The target was a leucine-rich repeat LGI family member 4-like protein from Passeriformes.

Target sequence: MAPLLLFWGLLAASGGVPAFGGVPIFGGVPKGGVACPGGCDCDRTNARCRGGAGGVPRGLPPRLATLSLLRWDIEALPQGSFRHLPALTLLLVASGRLGSVGDGAFEGLGALEYLFIEDSQLGSLPPAALRGLRGLQFLSLADNRLESLPRGLFQDLPSLGHLCVTAGT

Starting antibody Fv, numbered sequentially along each chain (H: heavy, L: light; target residues unprefixed): VH: QVQLVESGGGVVQPGRSLRLSCAASGFTLSMFNMHWVRQTPDRGLEWVAIIPFYLIMKFYADSVKGRFTISRDNYKNTLYLQMNSLRAEDTAVYFCARNPKNSLSSLEIKYWGQGTLVTVSS VL: DIQMTQSPSTLSASVGDRVTITCRASQSVYNSLAWYQQKPGKAPKLLIYKASTLQTGVPSRFSGSGSGTEFTLTISGLQPDDFVTYYCLQSDDGLTFGQGTKVEIK

Predicted structure:
Amino acid sequence: MAPLLLFWGLLAASGGVPAFGGVPIFGGVPKGGVACPGGCDCDRTNARCRGGAGGVPRGLPPRLATLSLLRWDIEALPQGSFRHLPALTLLLVASGRLGSVGDGAFEGLGALEYLFIEDSQLGSLPPAALRGLRGLQFLSLADNRLESLPRGLFQDLPSLGHLCVTAGT
Amino acid sequence: QVQLVESGGGVVQPGRSLRLSCAASGFTLSMFNMHWVRQTPDRGLEWVAIIPFYLIMKFYADSVKGRFTISRDNYKNTLYLQMNSLRAEDTAVYFCARNPKNSLSSLEIKYWGQGTLVTVSS
Amino acid sequence: DIQMTQSPSTLSASVGDRVTITCRASQSVYNSLAWYQQKPGKAPKLLIYKASTLQTGVPSRFSGSGSGTEFTLTISGLQPDDFVTYYCLQSDDGLTFGQGTKVEIK
């Protein structure tokens, strides 16, 4: 397994400036606008879920573009964990106890441009963890327990222009 | 060597406009969440606006929504605050500010400029 | 909106004293709380983040504690340069500062 590849210089990407999406991490999602699972605040395209449990929330708006899971009790993301949300462009999973991500965990997220798995307990990623994310432009794995990334993890990510990984902190 | 230098403050009449600039050096501005924060002796520190690094979407305090616009020029590595329809309560020192890293899970502010004074008075 | 109530507004103390400043949030902000020091005419300086983590380069006489809705900044052994203003910041839902605490020499 190759050692962790860390660029402290940020990758400059010609198409790296995001064009759209919500801001699920900042707040400002109106409460009570649409049907929304407990622990989440939703509008038709954005959901911000904090401090809940029960795995990836069900009952979210079907055309959800942004999802933020903050301090959400998820230990693992098996294959296809987000198939019920095919329109997602931004996914944030942070500040919880996520320890593993399976091969194909994000299958069905062909529109995903931004993936943040931050401040969590990931120790490794399998080689096909990011399978199907052809449109992915930004990946953050900051503040995890990663010591290395598998060979070929980025093999089929033609749009990836930015990578953030924190080593050893 | 992160540096943030604000300019463009001054005295203006109510209802007028003013544009603040923040020249950034030591980092690529488009790669970080950038904020404007203002301060008065009476009300202390008040967050004003954010432009997240991954989005062109912008968010504002309710007190300035519809009147202020945060923006950036990646070529000049400069952040802007366009302030329209200024009111007396907008009188403050305005700081440009940056988070410690390009992360979405931690939004505390670490880097600040020296501030620029805006005075709105008749 | 999360409101932050900081107390006291003003605190009188002597060099060498141990002082505490508190912030109370209107709802849980978990550990998303930072403490700032501000000298007159200067920008705020980050002291503590995530409630209790000391920022690199900040003297160990500063410490933070608390979680949820109640947080404390403690300064053990006040130095002459510490007689300035302190602010808390929550960043769990939007950003909200406390109104500040001015530490004055007795």
């Amino acid at each position: 397994m190759a050692p962790l590849l860390l660029f402290w210089g940020l990758l400059a990407a010609s198409g790296g400036v995001p064009a759209f999406g919500g801001v699920p991490i900042f707040g400002g999602v109106p409460k009570g606008g649409v049907a929304c699972p407990g622990g989440c605040d939703c509008d038709r395209t954005n959901a911000r879920c904090r401090g809940g449990a029960g795995g990836v929330p069900r009952g979210l708006p079907p055309r959800l573009a942004t999802l933020s899971l903050l301090r959400w009790d998820i230990e693992a993301l098996p294959q296809g964990s987000f198939r019920h949300l095919p329109a997602l462009t931004l996914l944030l999973v942070a500040s919880g106890r996520l320890g593993s991500v399976g091969d194909g965990a994000f299958e069905g997220l062909g529109a995903l441009e931004y993936l943040f798995i931050e401040d969590s307990q990931l120790g490794s990623l399998p080689p096909a963890a990011l399978r199907g994310l052809r449109g992915l432009q930004f990946l953050s794995l900051a503040d995890n327990r990663l010591e290395s990334l598998p060979r070929g993890l980025f093999q089929d990510l033609p749009s990836l222009g930015h990578l953030c990984v924190t080593a050893g902190t | 060597q992160v540096q943030l230098v604000e300019s463009g403050g001054g005295v203006v009449q109510p209802g007028r406009s003013l544009r603040l600039s923040c020249a950034a050096s030591g980092f690529t501005l488009s790669m970080f969440n950038m904020h404007w924060v203002r301060q008065t002796p009476d009300r202390g520190l008040e967050w004003v606006a954010i432009i997240p690094f991954y989005l062109i979407m912008k968010f504002y305090a309710d007190s300035v929504k519809g009147r202020f616009t945060i923006s950036r020029d990646n070529y000049k590595n400069t952040l802007y605050l366009q302030m329209n329809s200024l009111r007396a309560e907008d009188t403050a020192v305005y700081f440009c500010a940056r988070n410690p890293k390009n992360s979405l899970s931690s939004l505390e502010i670490k880097y600040w400029g020296q501030g620029t004074l805006v005075t709105v008075s008749s | 909106d999360i409101q932050m109530t900081q107390s006291p507004s003003t605190l009188s103390a002597s060099v060498g004293d141990r002082v505490t400043i508190t912030c109370r949030a209107s709802q849980s902000v978990y550990n998303s709380l930072a403490w700032y020091q501000q000298k007159p005419g200067k920008a705020p300086k980050l002291l503590i983040y995530k409630a209790s983590t000391l920022q690199t380069g900040v003297p160990s006489r500063f410490s933070g504690s608390g979680s949820g809705t109640e947080f404390t900044l403690t300064i053990s052994g006040l130095q002459p340069d510490d007689f300035v203003t302190y602010y808390c910041l929550q960043s769990d839902d939007g950003l909200t500062f406390g109104q500040g605490t001015k530490v004055e020499i007795k």

All structures and binding effects described here were computed rather than measured.

Once N to R at position H:102 and Y to F at position L:30 were made, the predicted interaction with the target was strengthened. H:102 remained peripheral in CDR-H3, but the CDR-L1 ring, previously against R71, now also covered R50 and G51. As the binder resettled, L:D93 hydrogen-bonded to the G28 backbone, while H:F53 left F116. The broader ring contact plausibly helped, though neither substitution was isolated. This variant became the running best.

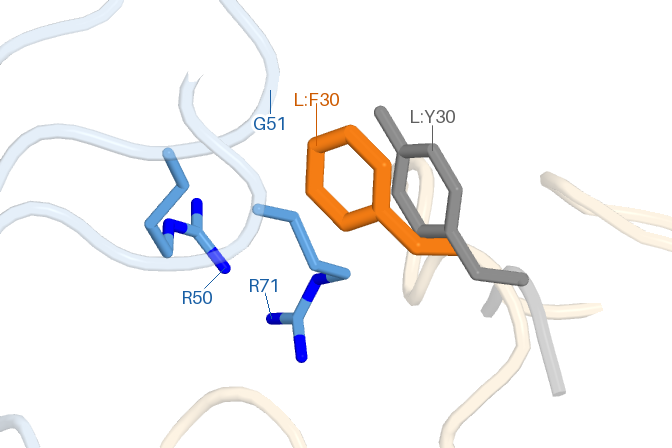
Y to F at position L:30 beside target R50, G51 and R71, with the old side chain gray, the new one orange and target residues blue. Throughout, dashed lines are the polar contacts of just the one model drawn; the text goes by what most predictions agree on, which may be fewer bonds.

With L to S at position H:104, D to N at position L:92 and D to E at position L:93, the binder was expected to bind far less avidly. Serine added a hydrogen bond to E118 but no longer reached I25. In CDR-L3, neutralizing L:92 removed its salt bridges to R50 and R71, and L:G94 lost its backbone bond to F26. New salt bridges from L:E93 to R48 and R50 evidently did not compensate.

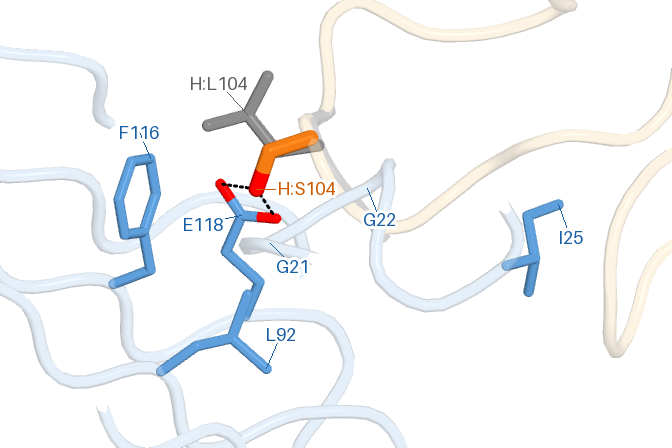
L to S at position H:104, with target I25, L92, F116 and E118.

Under Y to V at position H:54, F to Q at position L:30 and D to L at position L:93, predicted affinity went down. The CDR-H2 valine kept F138 and added Y114. Glutamine, however, retained only R71 of the ring's partners, and leucine lay against R50 without the bond to G28. The light-chain losses may have outweighed any gain at H:54.

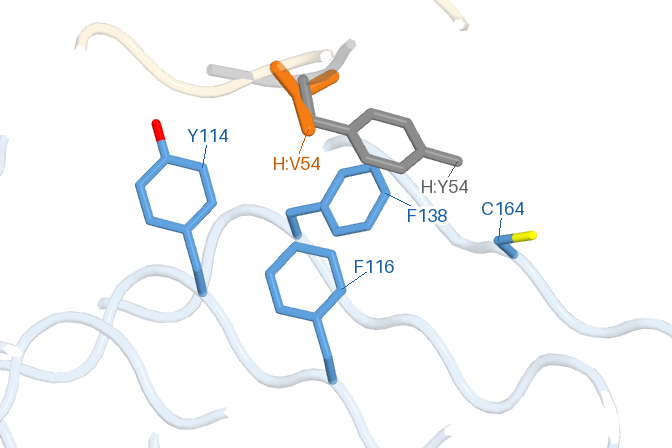
Y to V at position H:54, with target Y114, F116 and F138.

When F to E at position L:30 was introduced alone, the modelled complex was weaker. Glutamate formed a salt bridge with R71, as one might hope beside arginines, but gave up R50 and G51. I took this to mean that a flat ring spread across the patch was worth more than an exposed ion pair.

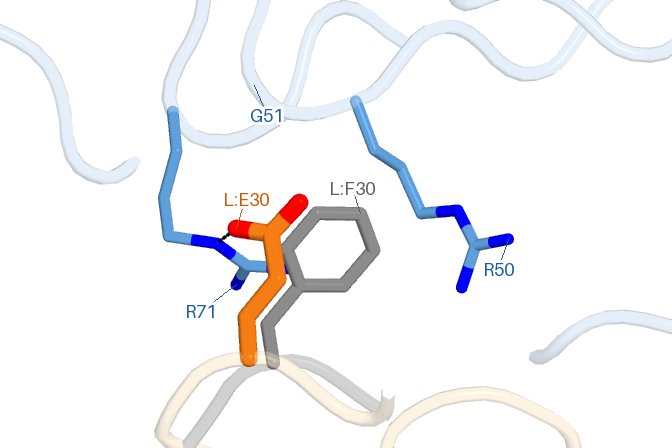
F to E at position L:30, with target R50, G51 and R71.

The pairing of S to A at position H:105 and K to R at position L:50 was roughly neutral for predicted binding. Alanine only grazed E118 and its neighbors, where the serine's backbone had made a hydrogen bond. In CDR-L2, arginine failed to keep the lysine's salt bridge to D119. Neither interaction seemed essential, and the running best stood.

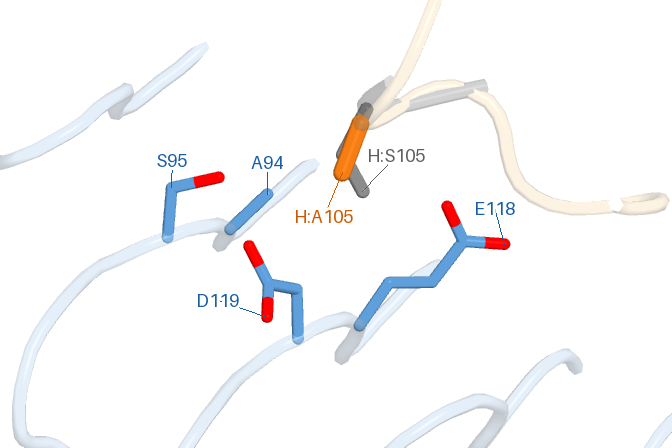
S to A at position H:105, with target A94, S95, E118 and D119.

Once L to F at position H:55 and K to S at position H:101 were made, the predicted interaction was undermined. H:L55 had merely brushed I25 and Y114, and phenylalanine found no lasting partner. Serine, short and uncharged, could not replace the salt bridge from H:K101 to D143, which seemed the likelier cost.

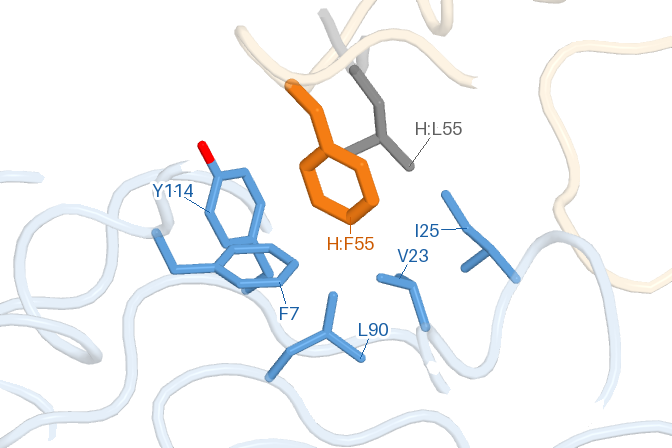
L to F at position H:55, with target I25, L90 and Y114.

With S to R at position H:105 and F to M at position L:30, the binder was expected to bind much less avidly. Arginine reached L70, A94 and D119 and hydrogen-bonded to S95, but the backbone bond to E118 disappeared. Methionine held only R71. The binder also moved, breaking the CDR-L3 bonds to F26 and G28. Since alanine had been tolerated at H:105, I suspected the added bulk, along with the missing ring.

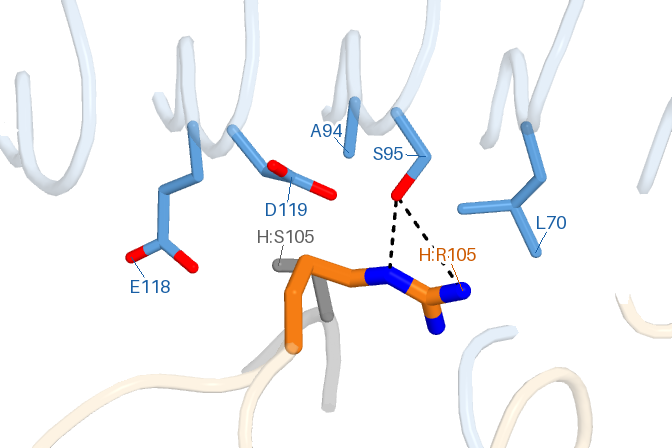
S to R at position H:105, with target L70, A94, S95, E118 and D119.

Under L to E at position H:55, L to N at position H:104 and D to S at position L:92, computed affinity fell steeply. Glutamate made no stable contact, and asparagine traded F116 for another hydrogen bond to E118. Serine hydrogen-bonded to R50 but could not reproduce the aspartate's salt bridges, and CDR-L3 again let go of F26 and G28. Extra hydrogen bonds seemed a poor exchange for hydrophobic and ionic contacts.

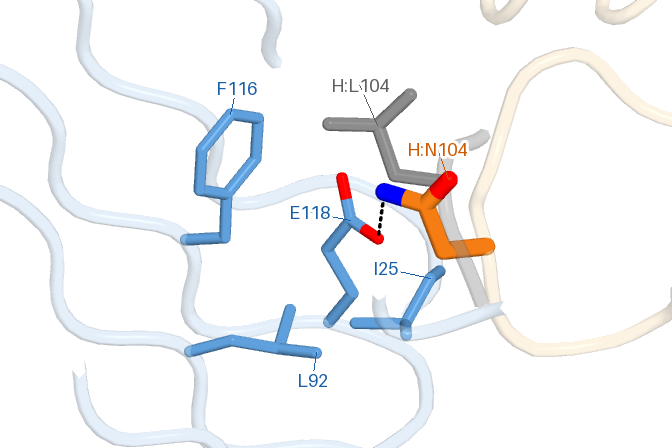
L to N at position H:104, with target I25, L92, F116 and E118.

When Y to V at position H:54, L to R at position H:104 and L to D at position H:107 were introduced, the modelled complex was far weaker. Valine moved from F138 to Y114 and F116. Arginine preserved the leucine's contacts and added target L92, but aspartate at H:107 abandoned F26. Placing two charges against hydrophobic surface was probably costly, although the blame could not be apportioned.

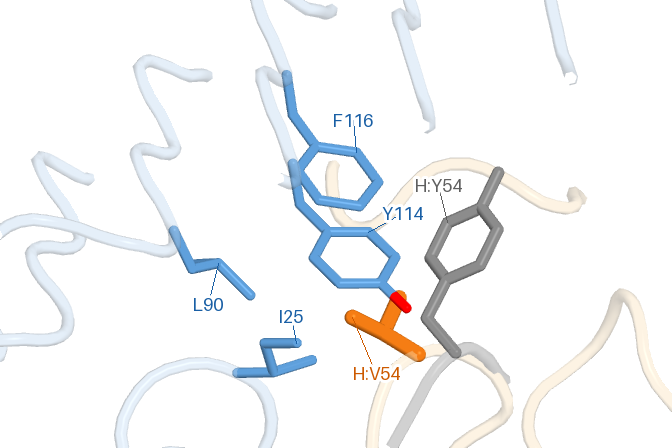
Y to V at position H:54, with the old binder laid onto the new pose beside target I25, L90, Y114 and F116.

On its own, Y to M at position H:54 was a neutral substitution for predicted binding. Methionine kept the contact with F138 and extended to H162, without appreciable benefit. The tyrosine's ring and hydroxyl thus appeared dispensable, but the running best was unchanged.

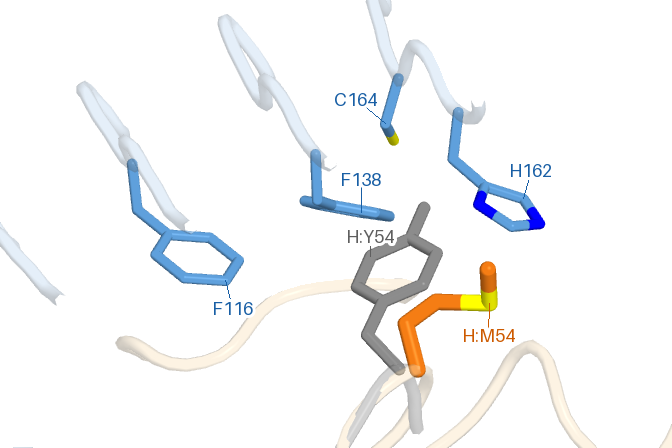
Y to M at position H:54, with target F116, F138 and H162.

Once Y to I at position H:54 was made, the predicted interaction was strengthened. The binder adjusted so that isoleucine nestled against Y114, F116 and F138, where tyrosine had met only F138. A compact, branched side chain apparently fitted this aromatic strand surface better than flexible methionine. The similar valine had been seen only alongside other substitutions, which may have masked its effect. This became the running best.

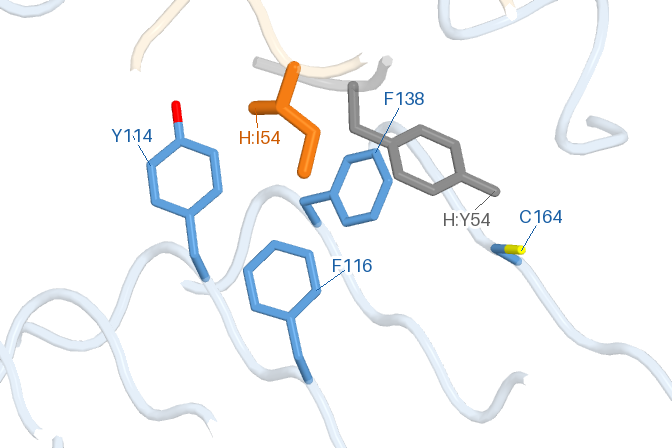
Y to I at position H:54, with target Y114, F116 and F138.

With K to F at position H:101, S to P at position L:32 and G to S at position L:94, the binder was expected to bind far less avidly. Each removed a polar link: the salt bridge to D143, the hydrogen bond to R71 and the backbone bond to F26, respectively. In the altered arrangement, H:P52 and H:L104 also slipped off F26, and H:M57 off I25. Glycine may have permitted a backbone shape that serine disfavored.

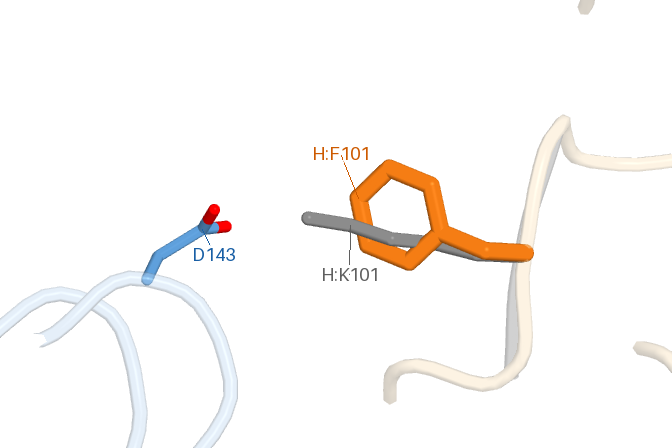
K to F at position H:101, with the old binder laid onto the new pose beside target D143.

Under L to I at position H:55, I to D at position H:56 and S to T at position L:91, predicted affinity went up. H:I55, at a previously disengaged position, took over Y114 from H:56, whose aspartate only skimmed V17. L:91 stayed clear of the target, and H:I54 lost F116. This reshuffling did not obviously explain the gain, but all three substitutions entered the running best.

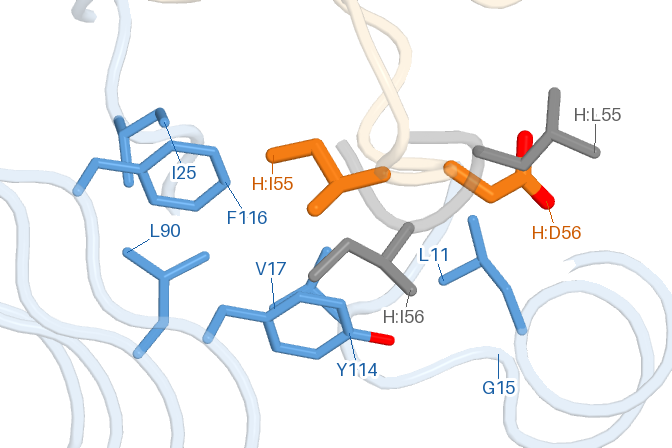
L to I at position H:55 and I to D at position H:56, with target V17, Y114 and F116.

When S to T at position H:103 was introduced, the modelled complex was essentially no different. Threonine rested against E118 instead of hydrogen-bonding to it, suggesting that the serine's bond contributed little. The substitution was not kept.

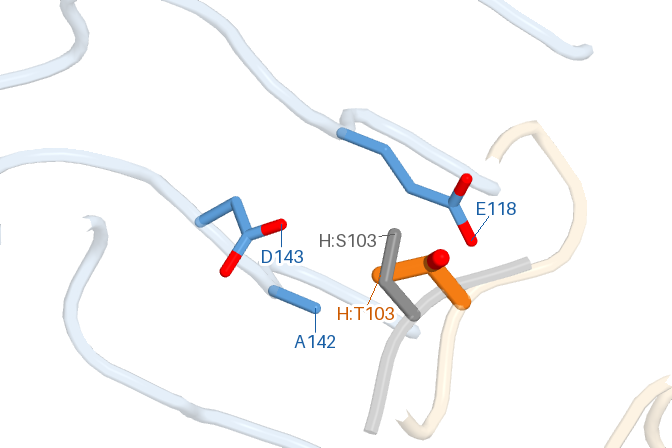
S to T at position H:103, with target E118, A142 and D143.

Together, P to L at position H:52, I to V at position H:54 and R to I at position H:102 were a downgrade to predicted binding. Leucine lost the proline's contact with F26, whereas valine retained F138 and H:102 stayed marginal. H:M57 and H:F59 also withdrew from I25 and G27, although H:W47 and L:L95 met F26. Proline may have held CDR-H2 in a useful shape.

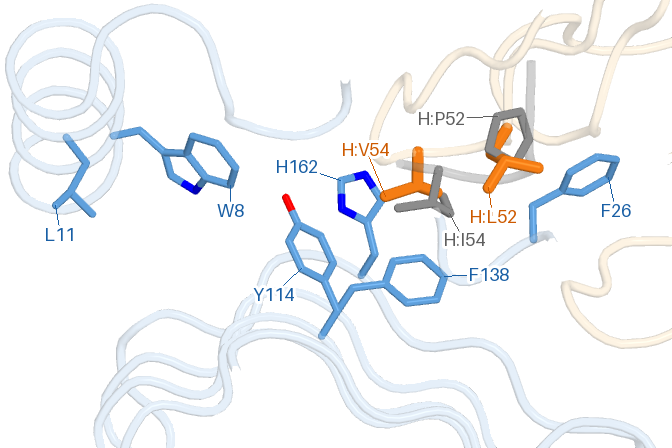
I to V at position H:54 and P to L at position H:52, with target F26, Y114 and F138.

Once S to L at position H:30 was made, the predicted interaction was preserved much as in the running best. The CDR-H1 serine had touched W8 on a target helix, and leucine, though more hydrophobic, did not hold that contact. W8 seemed to matter little, and serine stayed.

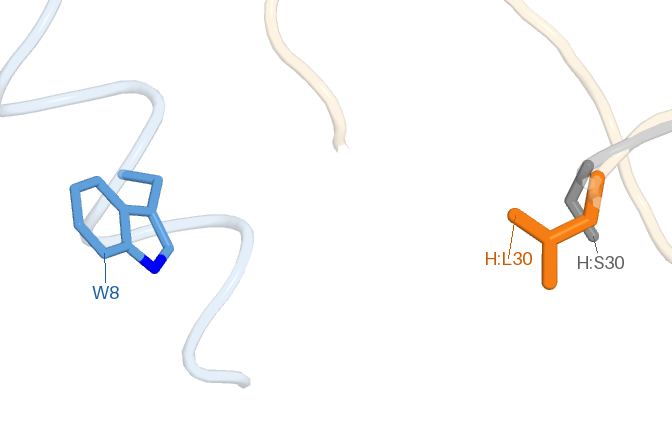
S to L at position H:30, with target W8.

With S to D at position H:103, the binder was expected to bind about as before. Aspartate gave up the hydrogen bond to E118 and sat near the like charges of E118 and D143. The contacts did not explain this tolerance, though solvent might have screened the repulsion. The running best stood.

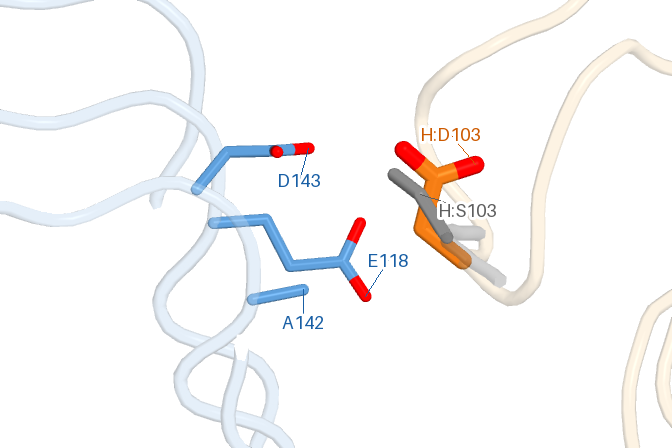
S to D at position H:103, with target E118, A142 and D143.

The best design overall carried H:I54, H:I55, H:D56, H:R102, L:F30 and L:T91. It had a confidently modelled interface and was predicted to bind far better than the start.

Final sequence: VH: QVQLVESGGGVVQPGRSLRLSCAASGFTLSMFNMHWVRQTPDRGLEWVAIIPFIIDMKFYADSVKGRFTISRDNYKNTLYLQMNSLRAEDTAVYFCARNPKRSLSSLEIKYWGQGTLVTVSS VL: DIQMTQSPSTLSASVGDRVTITCRASQSVFNSLAWYQQKPGKAPKLLIYKASTLQTGVPSRFSGSGSGTEFTLTISGLQPDDFVTYYCLQTDDGLTFGQGTKVEIK

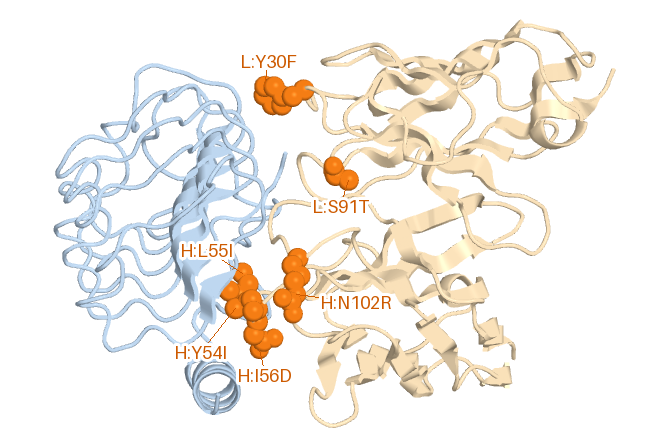
The final complex, with the target pale blue, the binder pale orange and side chains that differ from the start as orange spheres.

The predictions favored hydrophobic coverage of two target surfaces. On the aromatic strands, H:I55, H:F53 and H:I54 met Y114, F116 and F138, and isoleucine at H:54 was the only substitution to help in isolation. The loop around I25 and F26 was held by H:I50, H:P52, H:M57, H:F59, H:L104 and H:L107, with a backbone bond from L:G94. Every variant that made H:104 or H:107 polar, or broke that bond, fared far worse, though each carried several substitutions.

Around these surfaces, the predictions favored phenylalanine at L:30 over R50, G51 and R71, aspartate at L:92 to pair with those arginines, and lysine at H:101 opposite D143. H:30 and H:103 were permissive, and H:105 accepted a small side chain. They argued against bulk at H:105, and against giving up a ring or hydrophobic contact merely to add a salt bridge or hydrogen bond.